The surface that this nanobody covers on the endoribonuclease VapD, from Nostocales, is made of one face of a helix, a neighbouring stretch of strand and the loop that follows it. It is a largely polar patch, with asparagine, glutamine, lysine and arginine side chains alongside tyrosine. All structures and effects described here come from computation, not from experiment.

The target sequence, which may be one domain of the protein, is: MYAISFDMDIESLKQSYGDPYNNAYGEIKKVLSSHGFTRQQGSVYFGNESVNAVTCVLAVQDLSRRLPWFPVSVRDIRMLRIEENNDLLPAVQANLPNP

The starting nanobody is: QVQLVESGGGLVQAGGSLRLSCAASGRTISSYNMGWFRQAPGKEREIVGAISSSGRRTYYADSVRGRVTISRDYAQNTVYLQMNSLKPEDTAVYYCAADNSADTNFDDMLSYVDYWGQGTQVTVSS

This is the structural model for those sequences.
Amino acid sequence: MYAISFDMDIESLKQSYGDPYNNAYGEIKKVLSSHGFTRQQGSVYFGNESVNAVTCVLAVQDLSRRLPWFPVSVRDIRMLRIEENNDLLPAVQANLPNP
Amino acid sequence: QVQLVESGGGLVQAGGSLRLSCAASGRTISSYNMGWFRQAPGKEREIVGAISSSGRRTYYADSVRGRVTISRDYAQNTVYLQMNSLKPEDTAVYYCAADNSADTNFDDMLSYVDYWGQGTQVTVSS
Repeated sequence: MYAISFDMDIESLKQSYGDPYNNAYGEIKKVLSSHGFTRQQGSVYFGNESVNAVTCVLAVQDLSRRLPWFPVSVRDIRMLRIEENNDLLPAVQANLPNP
Repeated sequence: QVQLVESGGGLVQAGGSLRLSCAASGRTISSYNMGWFRQAPGKEREIVGAISSSGRRTYYADSVRGRVTISRDYAQNTVYLQMNSLKPEDTAVYYCAADNSADTNFDDMLSYVDYWGQGTQVTVSS
């Protein structure tokens, strides 16, 4: 499974996108969703079973093409290959009283 | 494509109760995080509460905590907001929202909403 993780420079977003700059993240979600990504947590997106490394690169190029403020505002963006994805919430909550 | 239709709004006296419904069509919302938002005239739209796609996580804004309950009926593809002990400051248009995300940190949900309903008016008289 492939994932994309990114970090935006908030100062650059305020200057190039404007206010409220939080709406920029919604536009990024729409583009990535059209390429088979689902928002997992924050700015981490997981690709479906059809997404491969080429799909990730094409999706990021599409972000740059569709969103002119994205190239000047993104601080970091990575493609990750995930071998396993395990939910650790049960381990964290094992010591809680009966909810 | 998802269409959301709210119902159950109306005029109620302070201290009263209302139950809002949000019926979804076009696609099942079972995989969506669902939320209720409200907007009073001249104010920004704000979250009231949210429920995760699994139903395991719920969130309520501090202004309504203890007075509202969000629930969902997967068979009827519907989300409910039960509001009790209503106050005049609860007067607003209430919107149903759907968010196709795995994230259950609902603080930023407003920025990620995929589908909005048309809204239902709730008016609380003093």

Residues are numbered sequentially along each chain, not by an antibody numbering scheme. The target's helix presents Asn22, Asn23, Tyr25, Gly26 and Lys29, its strand runs from Thr38 through Arg39 and Gln40 to Gln41, and Gly42 lies in the loop. The nanobody meets this surface with CDR3, its third complementarity-determining loop. Each round makes one replacement in the working design, the best sequence so far, and is judged against it.

Round 1 makes S101E, and predicted recognition of the target is far poorer. The binder's Ser101, in CDR3, hydrogen bonds to the target's Lys29 and Arg39 and rests against Arg39. A glutamate might seem well suited to these positive partners, yet the variant cannot be placed reliably on the target. One inference is that a site fitted to a short hydroxyl side chain does not accommodate a longer carboxylate, however complementary its charge. Ser101 stays.

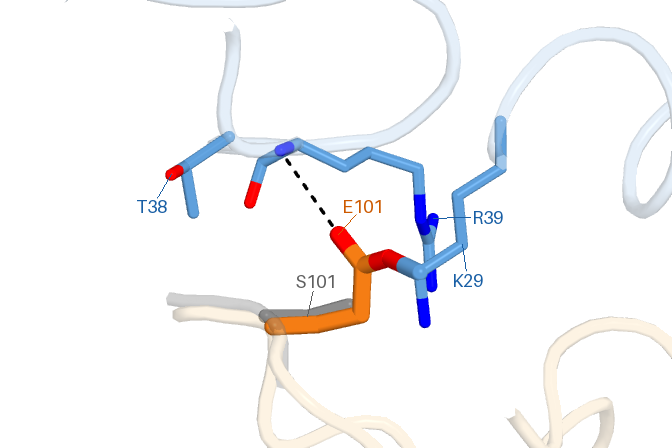
S101E beside the target's Lys29, Thr38 and Arg39, with the old side chain gray, the new one orange and target residues blue, as in all the close-ups. Each close-up shows one of several predicted models, with close polar atoms joined by dashes; only those that persist from model to model count as bonds in the text.

Round 2 moves to CDR2 with R57T, which appears neutral for predicted binding. The binder's Arg57 only grazes the target's Leu89 and Gln93, outside the main patch, and the shorter threonine makes no lasting contact. Giving up so marginal a touch seems to cost little, but nothing is gained, and the working design keeps its arginine.

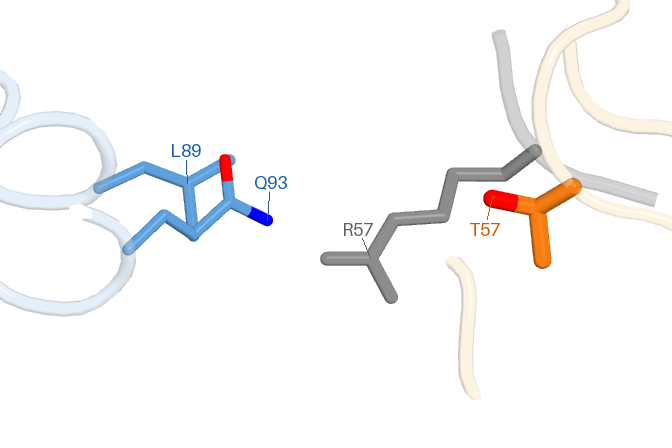
R57T with the target's Leu89 and Gln93.

Round 3 tries S101Q, which is predicted to bind worse than the working design. Glutamine is uncharged and can both donate and accept hydrogen bonds, so in principle it could take over the serine's links to the target's Lys29 and Arg39. No dependable binding arrangement emerges, however. Because glutamine is about as long as glutamate, the pair of results suggests that charge alone is not the difficulty. The replacement is dropped.

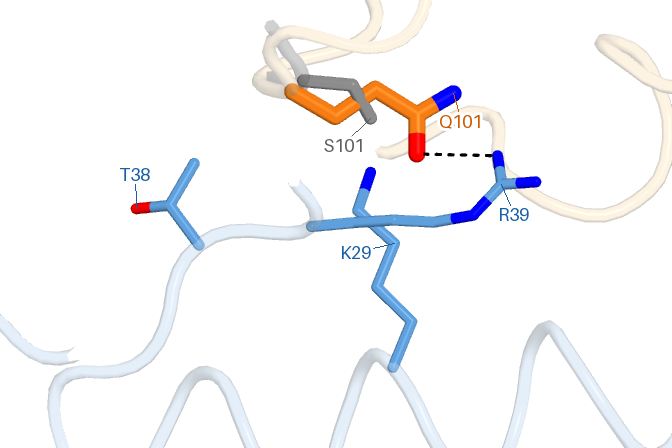
S101Q with the target's Lys29, Thr38 and Arg39.

In round 4, the D103N variant is computed to recognize the target far less well. The binder's Asp103, in CDR3, forms a salt bridge with the target's Arg39, lies against Arg39 and Gln41, pairs backbone to backbone with Gln40 and hydrogen bonds to the backbone of Gly42. Asparagine has almost the same shape, but it removes the charge and turns an accepting oxygen into a donating amide group. The model can no longer settle on a complex, which points to the carboxylate itself as the important feature. Asp103 is retained.

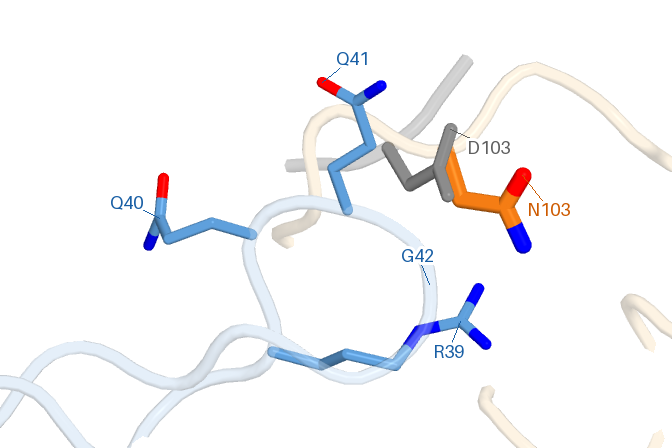
D103N with the target's Arg39, Gln40, Gln41 and Gly42.

Round 5 introduces S101N, which appears to compromise predicted binding severely. Asparagine is shorter than glutamine, but its flat amide is still bulkier than the hydroxyl that reaches the target's Lys29 and Arg39. The variant's position on the target is uncertain, so its contacts cannot be compared with the old ones. Being polar and fairly small is apparently not enough here, and the serine remains.

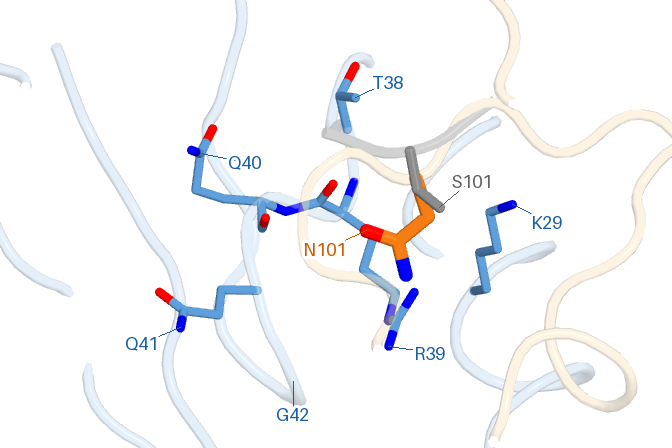
S101N, laid onto the earlier design's pose, with the target's Lys29 and Thr38 through Gly42.

Round 6 tests S101Y, and against the working design it is expected to bind far worse. Tyrosine keeps a hydroxyl group but carries it at the far end of a rigid ring, well away from where serine offers it to the target's Lys29 and Arg39. Again no trustworthy complex is obtained. Excess bulk and a displaced hydroxyl are both plausible causes, and the replacement is discarded.

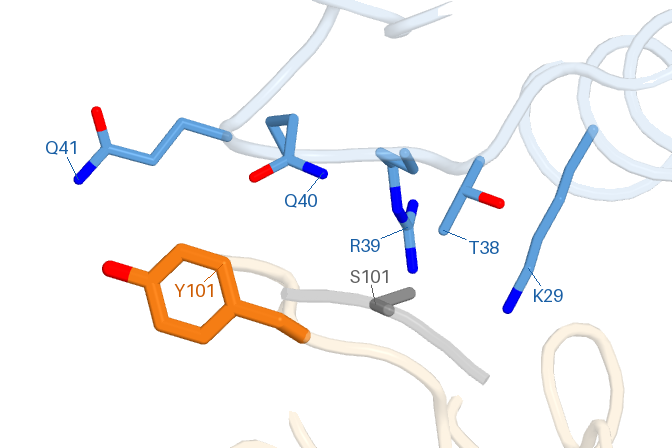
S101Y with the target's Lys29, Thr38, Arg39, Gln40 and Gln41.

With S101G in round 7, modelled recognition is poorer. Glycine lacks the serine's hydrogen bonds to the target's Lys29 and Arg39, and only brushes Thr38 and Arg39. The effect spreads along the loop: the binder's Asp103 loses its salt bridge with Arg39, its packing against Gln41 and its hydrogen bond to the Gly42 backbone. Since both larger side chains and no side chain fare worse, serine probably combines a suitable size with a hydroxyl that helps hold the loop in place. It is kept.

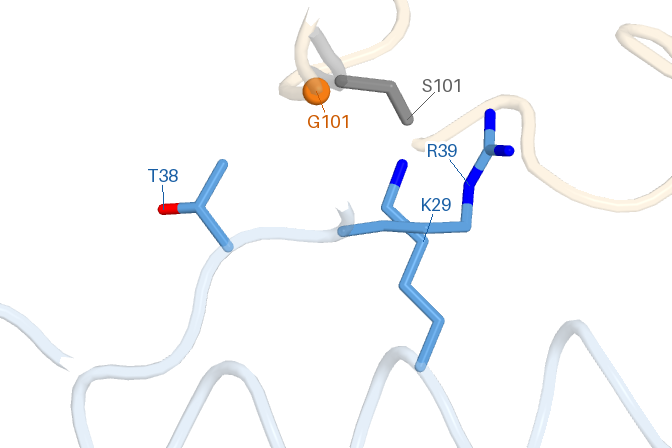
S101G with the target's Lys29, Thr38 and Arg39.

Round 8 makes A102R, which appears to boost predicted binding. The binder's Ala102, in CDR3, forms a backbone-to-backbone hydrogen bond with the target's Arg39 and sits against Gln40, and arginine does the same. The long side chain may cover the glutamine more fully, but the contacts themselves do not explain the gain. A bond between backbones can survive a large change of side chain, as it does here. A102R enters the working design.

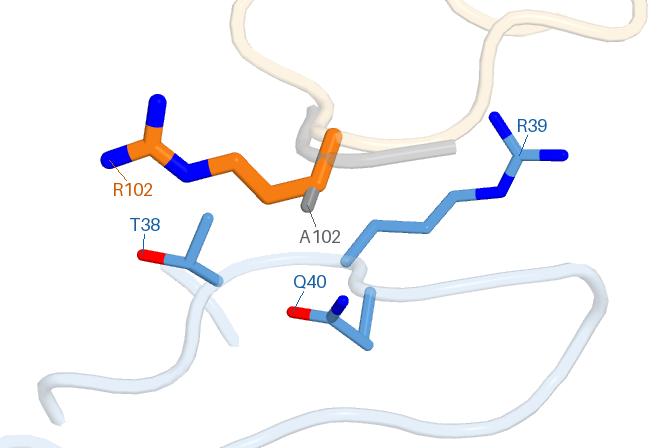
A102R with the target's Thr38, Arg39 and Gln40.

Round 9 adds S111Y, and the variant is predicted to bind better than the working design. The binder's Ser111, further along CDR3, touches only Asn22 on the target's helix, whereas tyrosine lies against both Asn22 and Asn23. An aromatic ring offers a broad, flat face to amide side chains, while its hydroxyl remains comfortable in polar surroundings. The wider coverage is the likely source of the gain, and the working design now carries A102R+S111Y.

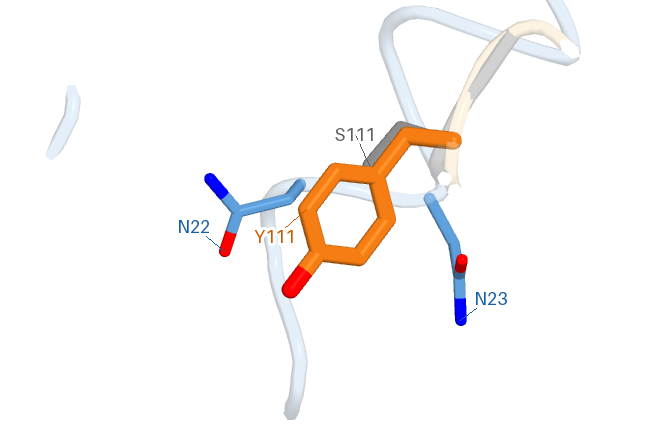
S111Y with the target's Asn22 and Asn23.

In round 10, the R57P variant leaves predicted recognition essentially intact. In the current working design, Arg57 of CDR2 has no persistent contact with the target, and proline has none either. Elsewhere, the binder's Ser101 gains a hydrogen bond to the backbone of the target's Arg39, without a clear overall benefit. Tolerance of both threonine and proline suggests that position 57 contributes little to this interface. The working design is unchanged.

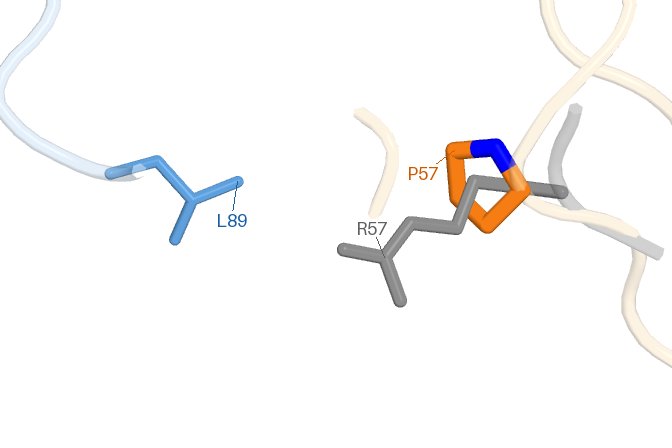
R57P with the target's Leu89.

Round 11 makes R102Y, which appears to weaken predicted binding. Tyrosine preserves the backbone hydrogen bond to the target's Arg39 and the packing against Gln40, and it also reaches Thr38. The contacts therefore do not account for the loss, and touching more of the target is no guarantee of a better design. Arginine, favored over both alanine and tyrosine, stays at position 102.

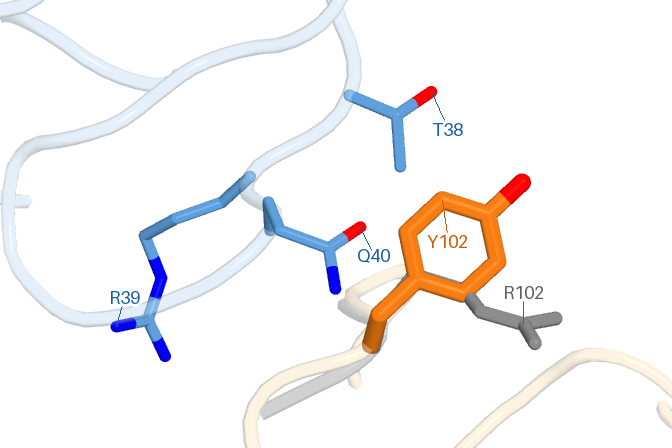
R102Y with the target's Thr38, Arg39 and Gln40.

Round 12 tries Y112A, which is computed to bind far worse than the working design. The binder's Tyr112, in CDR3, nestles against Tyr25 and Lys29 of the target's helix and Arg39 of its strand, while its backbone hydrogen bonds to Lys29. Alanine removes the ring, and the nanobody no longer has a well-defined place on the target. The ring probably serves as an anchor between helix and strand, and it is retained.

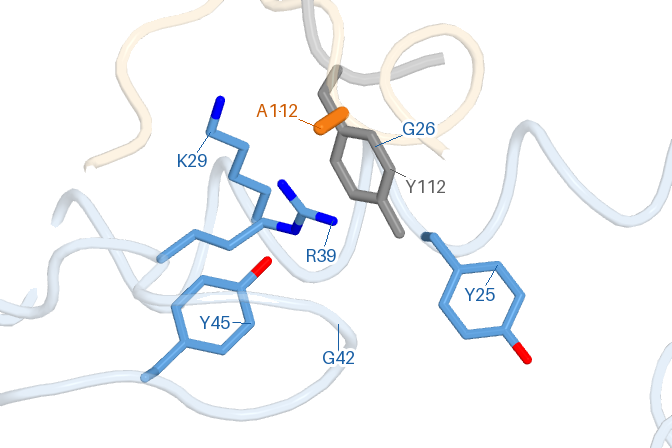
Y112A with the target's Tyr25, Gly26, Lys29, Arg39, Gly42 and Tyr45.

For Y112H, in round 13, predicted recognition is much poorer. Histidine keeps the backbone hydrogen bond to the target's Lys29, still lies against Lys29 and Arg39, and adds a hydrogen bond to Arg39, but it loses Tyr25. The binder's Tyr111 gains a backbone-to-backbone bond with the target's Gly26, while Asp103 loses its packing against Arg39 and its bond to the Gly42 backbone. The new hydrogen bonds seem not to compensate for the looser fit of a smaller, more polar ring. Tyr112 stays.

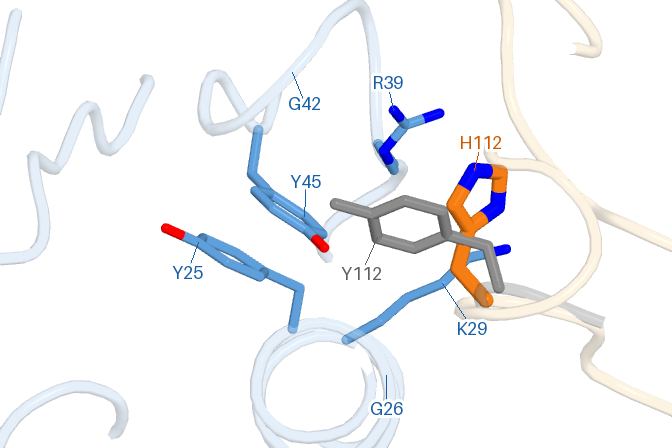
Y112H with the target's Tyr25, Gly26, Lys29, Arg39, Gly42 and Tyr45.

Round 14 introduces Y111D, which appears to compromise modelled binding heavily. Aspartate touches the target's Asn22 and hydrogen bonds to it, but gives up the contact that tyrosine makes with Asn23. The binder's Asp103 also stops packing against the target's Arg39. Like the original serine, aspartate is short and reaches only Asn22, which supports the inference that this part of the helix rewards broad coverage more than an added hydrogen bond. Tyr111 is kept.

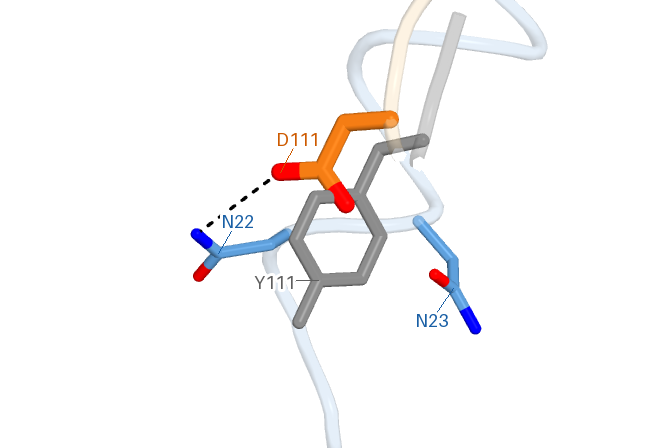
Y111D with the target's Asn22 and Asn23.

Round 15 tests Y112W, which is expected to bind far worse than the working design. Tryptophan reproduces the packing against the target's Tyr25, Lys29 and Arg39, along with the backbone bond to Lys29. The visible loss lies elsewhere, in the hydrogen bond from the binder's Asp103 to the Gly42 backbone, which histidine also disrupts. The contacts hardly explain so large a drop, but the series suggests that tyrosine's particular shape, and perhaps its hydroxyl, matters beyond aromatic character. The replacement is set aside.

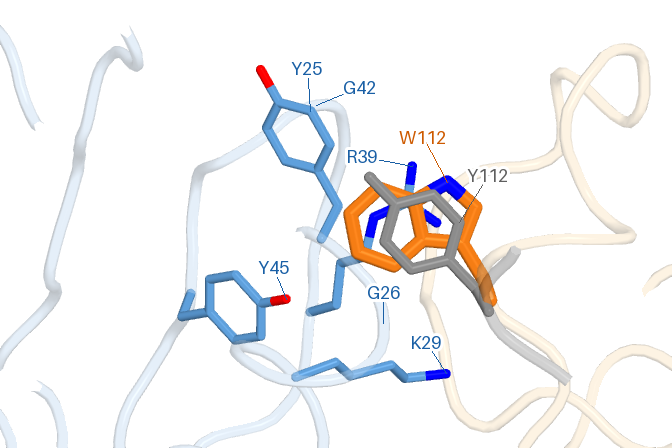
Y112W with the target's Tyr25, Gly26, Lys29, Arg39, Gly42 and Tyr45.

In round 16, the D99T variant shows far poorer predicted recognition. The binder's Asp99, near the start of CDR3, forms a salt bridge with the target's Lys29. Threonine is neutral and cannot supply that pairing, and the variant yields no reliable complex. Although the binder's Asp114 also pairs with this lysine in the working design, it apparently cannot stand in for Asp99, which remains.

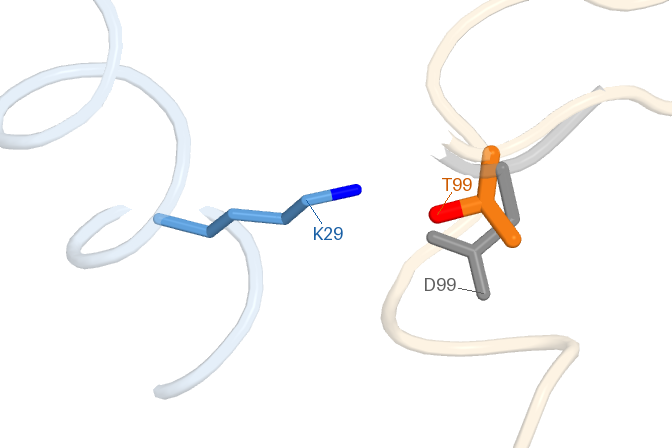
D99T, laid onto the earlier design's pose, with the target's Lys29.

Round 17 makes D108G, which appears to impair predicted binding severely. In the working design, Asp108 of CDR3 forms a salt bridge with the target's Arg39. Glycine removes the charge and gives the backbone more freedom, and the placement of the nanobody becomes uncertain. Either the lost ion pair or a floppier loop could be responsible. Asp108 is retained.

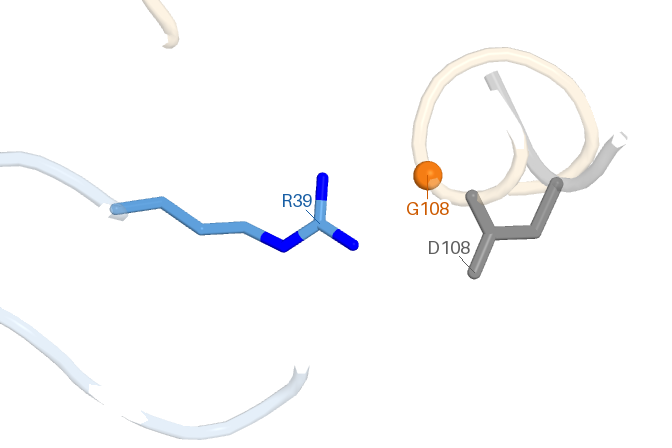
D108G, laid onto the earlier design's pose, with the target's Arg39.

The best design overall is A102R+S111Y. It is predicted to bind far better than the starting nanobody, although confidence in its modelled interface is only moderate.

Its sequence is: QVQLVESGGGLVQAGGSLRLSCAASGRTISSYNMGWFRQAPGKEREIVGAISSSGRRTYYADSVRGRVTISRDYAQNTVYLQMNSLKPEDTAVYYCAADNSRDTNFDDMLYYVDYWGQGTQVTVSS

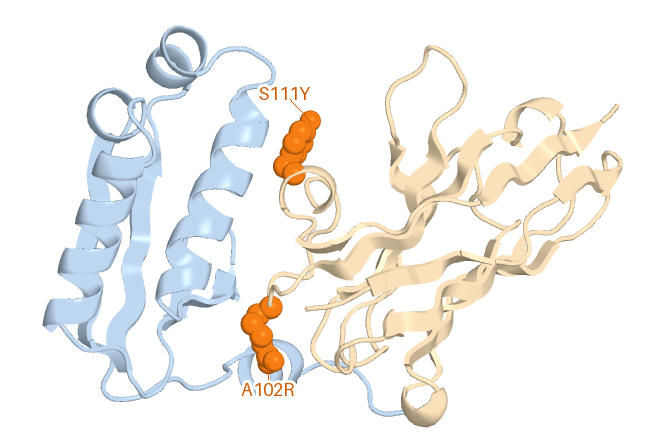
The whole final complex, with the target pale blue, the binder pale orange and the side chains that differ from the start as orange spheres.

The predictions favor a binder whose CDR3 surrounds the target's Lys29 and Arg39 with acidic side chains. The binder's Asp99 and Asp114 pair with Lys29, which also meets the backbones of Asn100 and Tyr112, while Asp103 and Asp108 pair with Arg39. Positions 102 and 103 hold the target's strand through backbone hydrogen bonds, with arginine preferred at 102 for reasons the contacts leave open. Tyrosine is favored at 111, to cover the target's Asn22 and Asn23, and at 112, to fit among Tyr25, Lys29 and Arg39. Position 101 does best as a small serine, whereas position 57 seems largely indifferent.

The computed results argue against neutralizing the aspartates at 99, 103 or 108, enlarging or removing the side chain at 101, placing tyrosine at 102 or a short polar residue at 111, and exchanging Tyr112 even for another aromatic residue. On this surface, the predictions favor complementary charge only where the side chain also fits.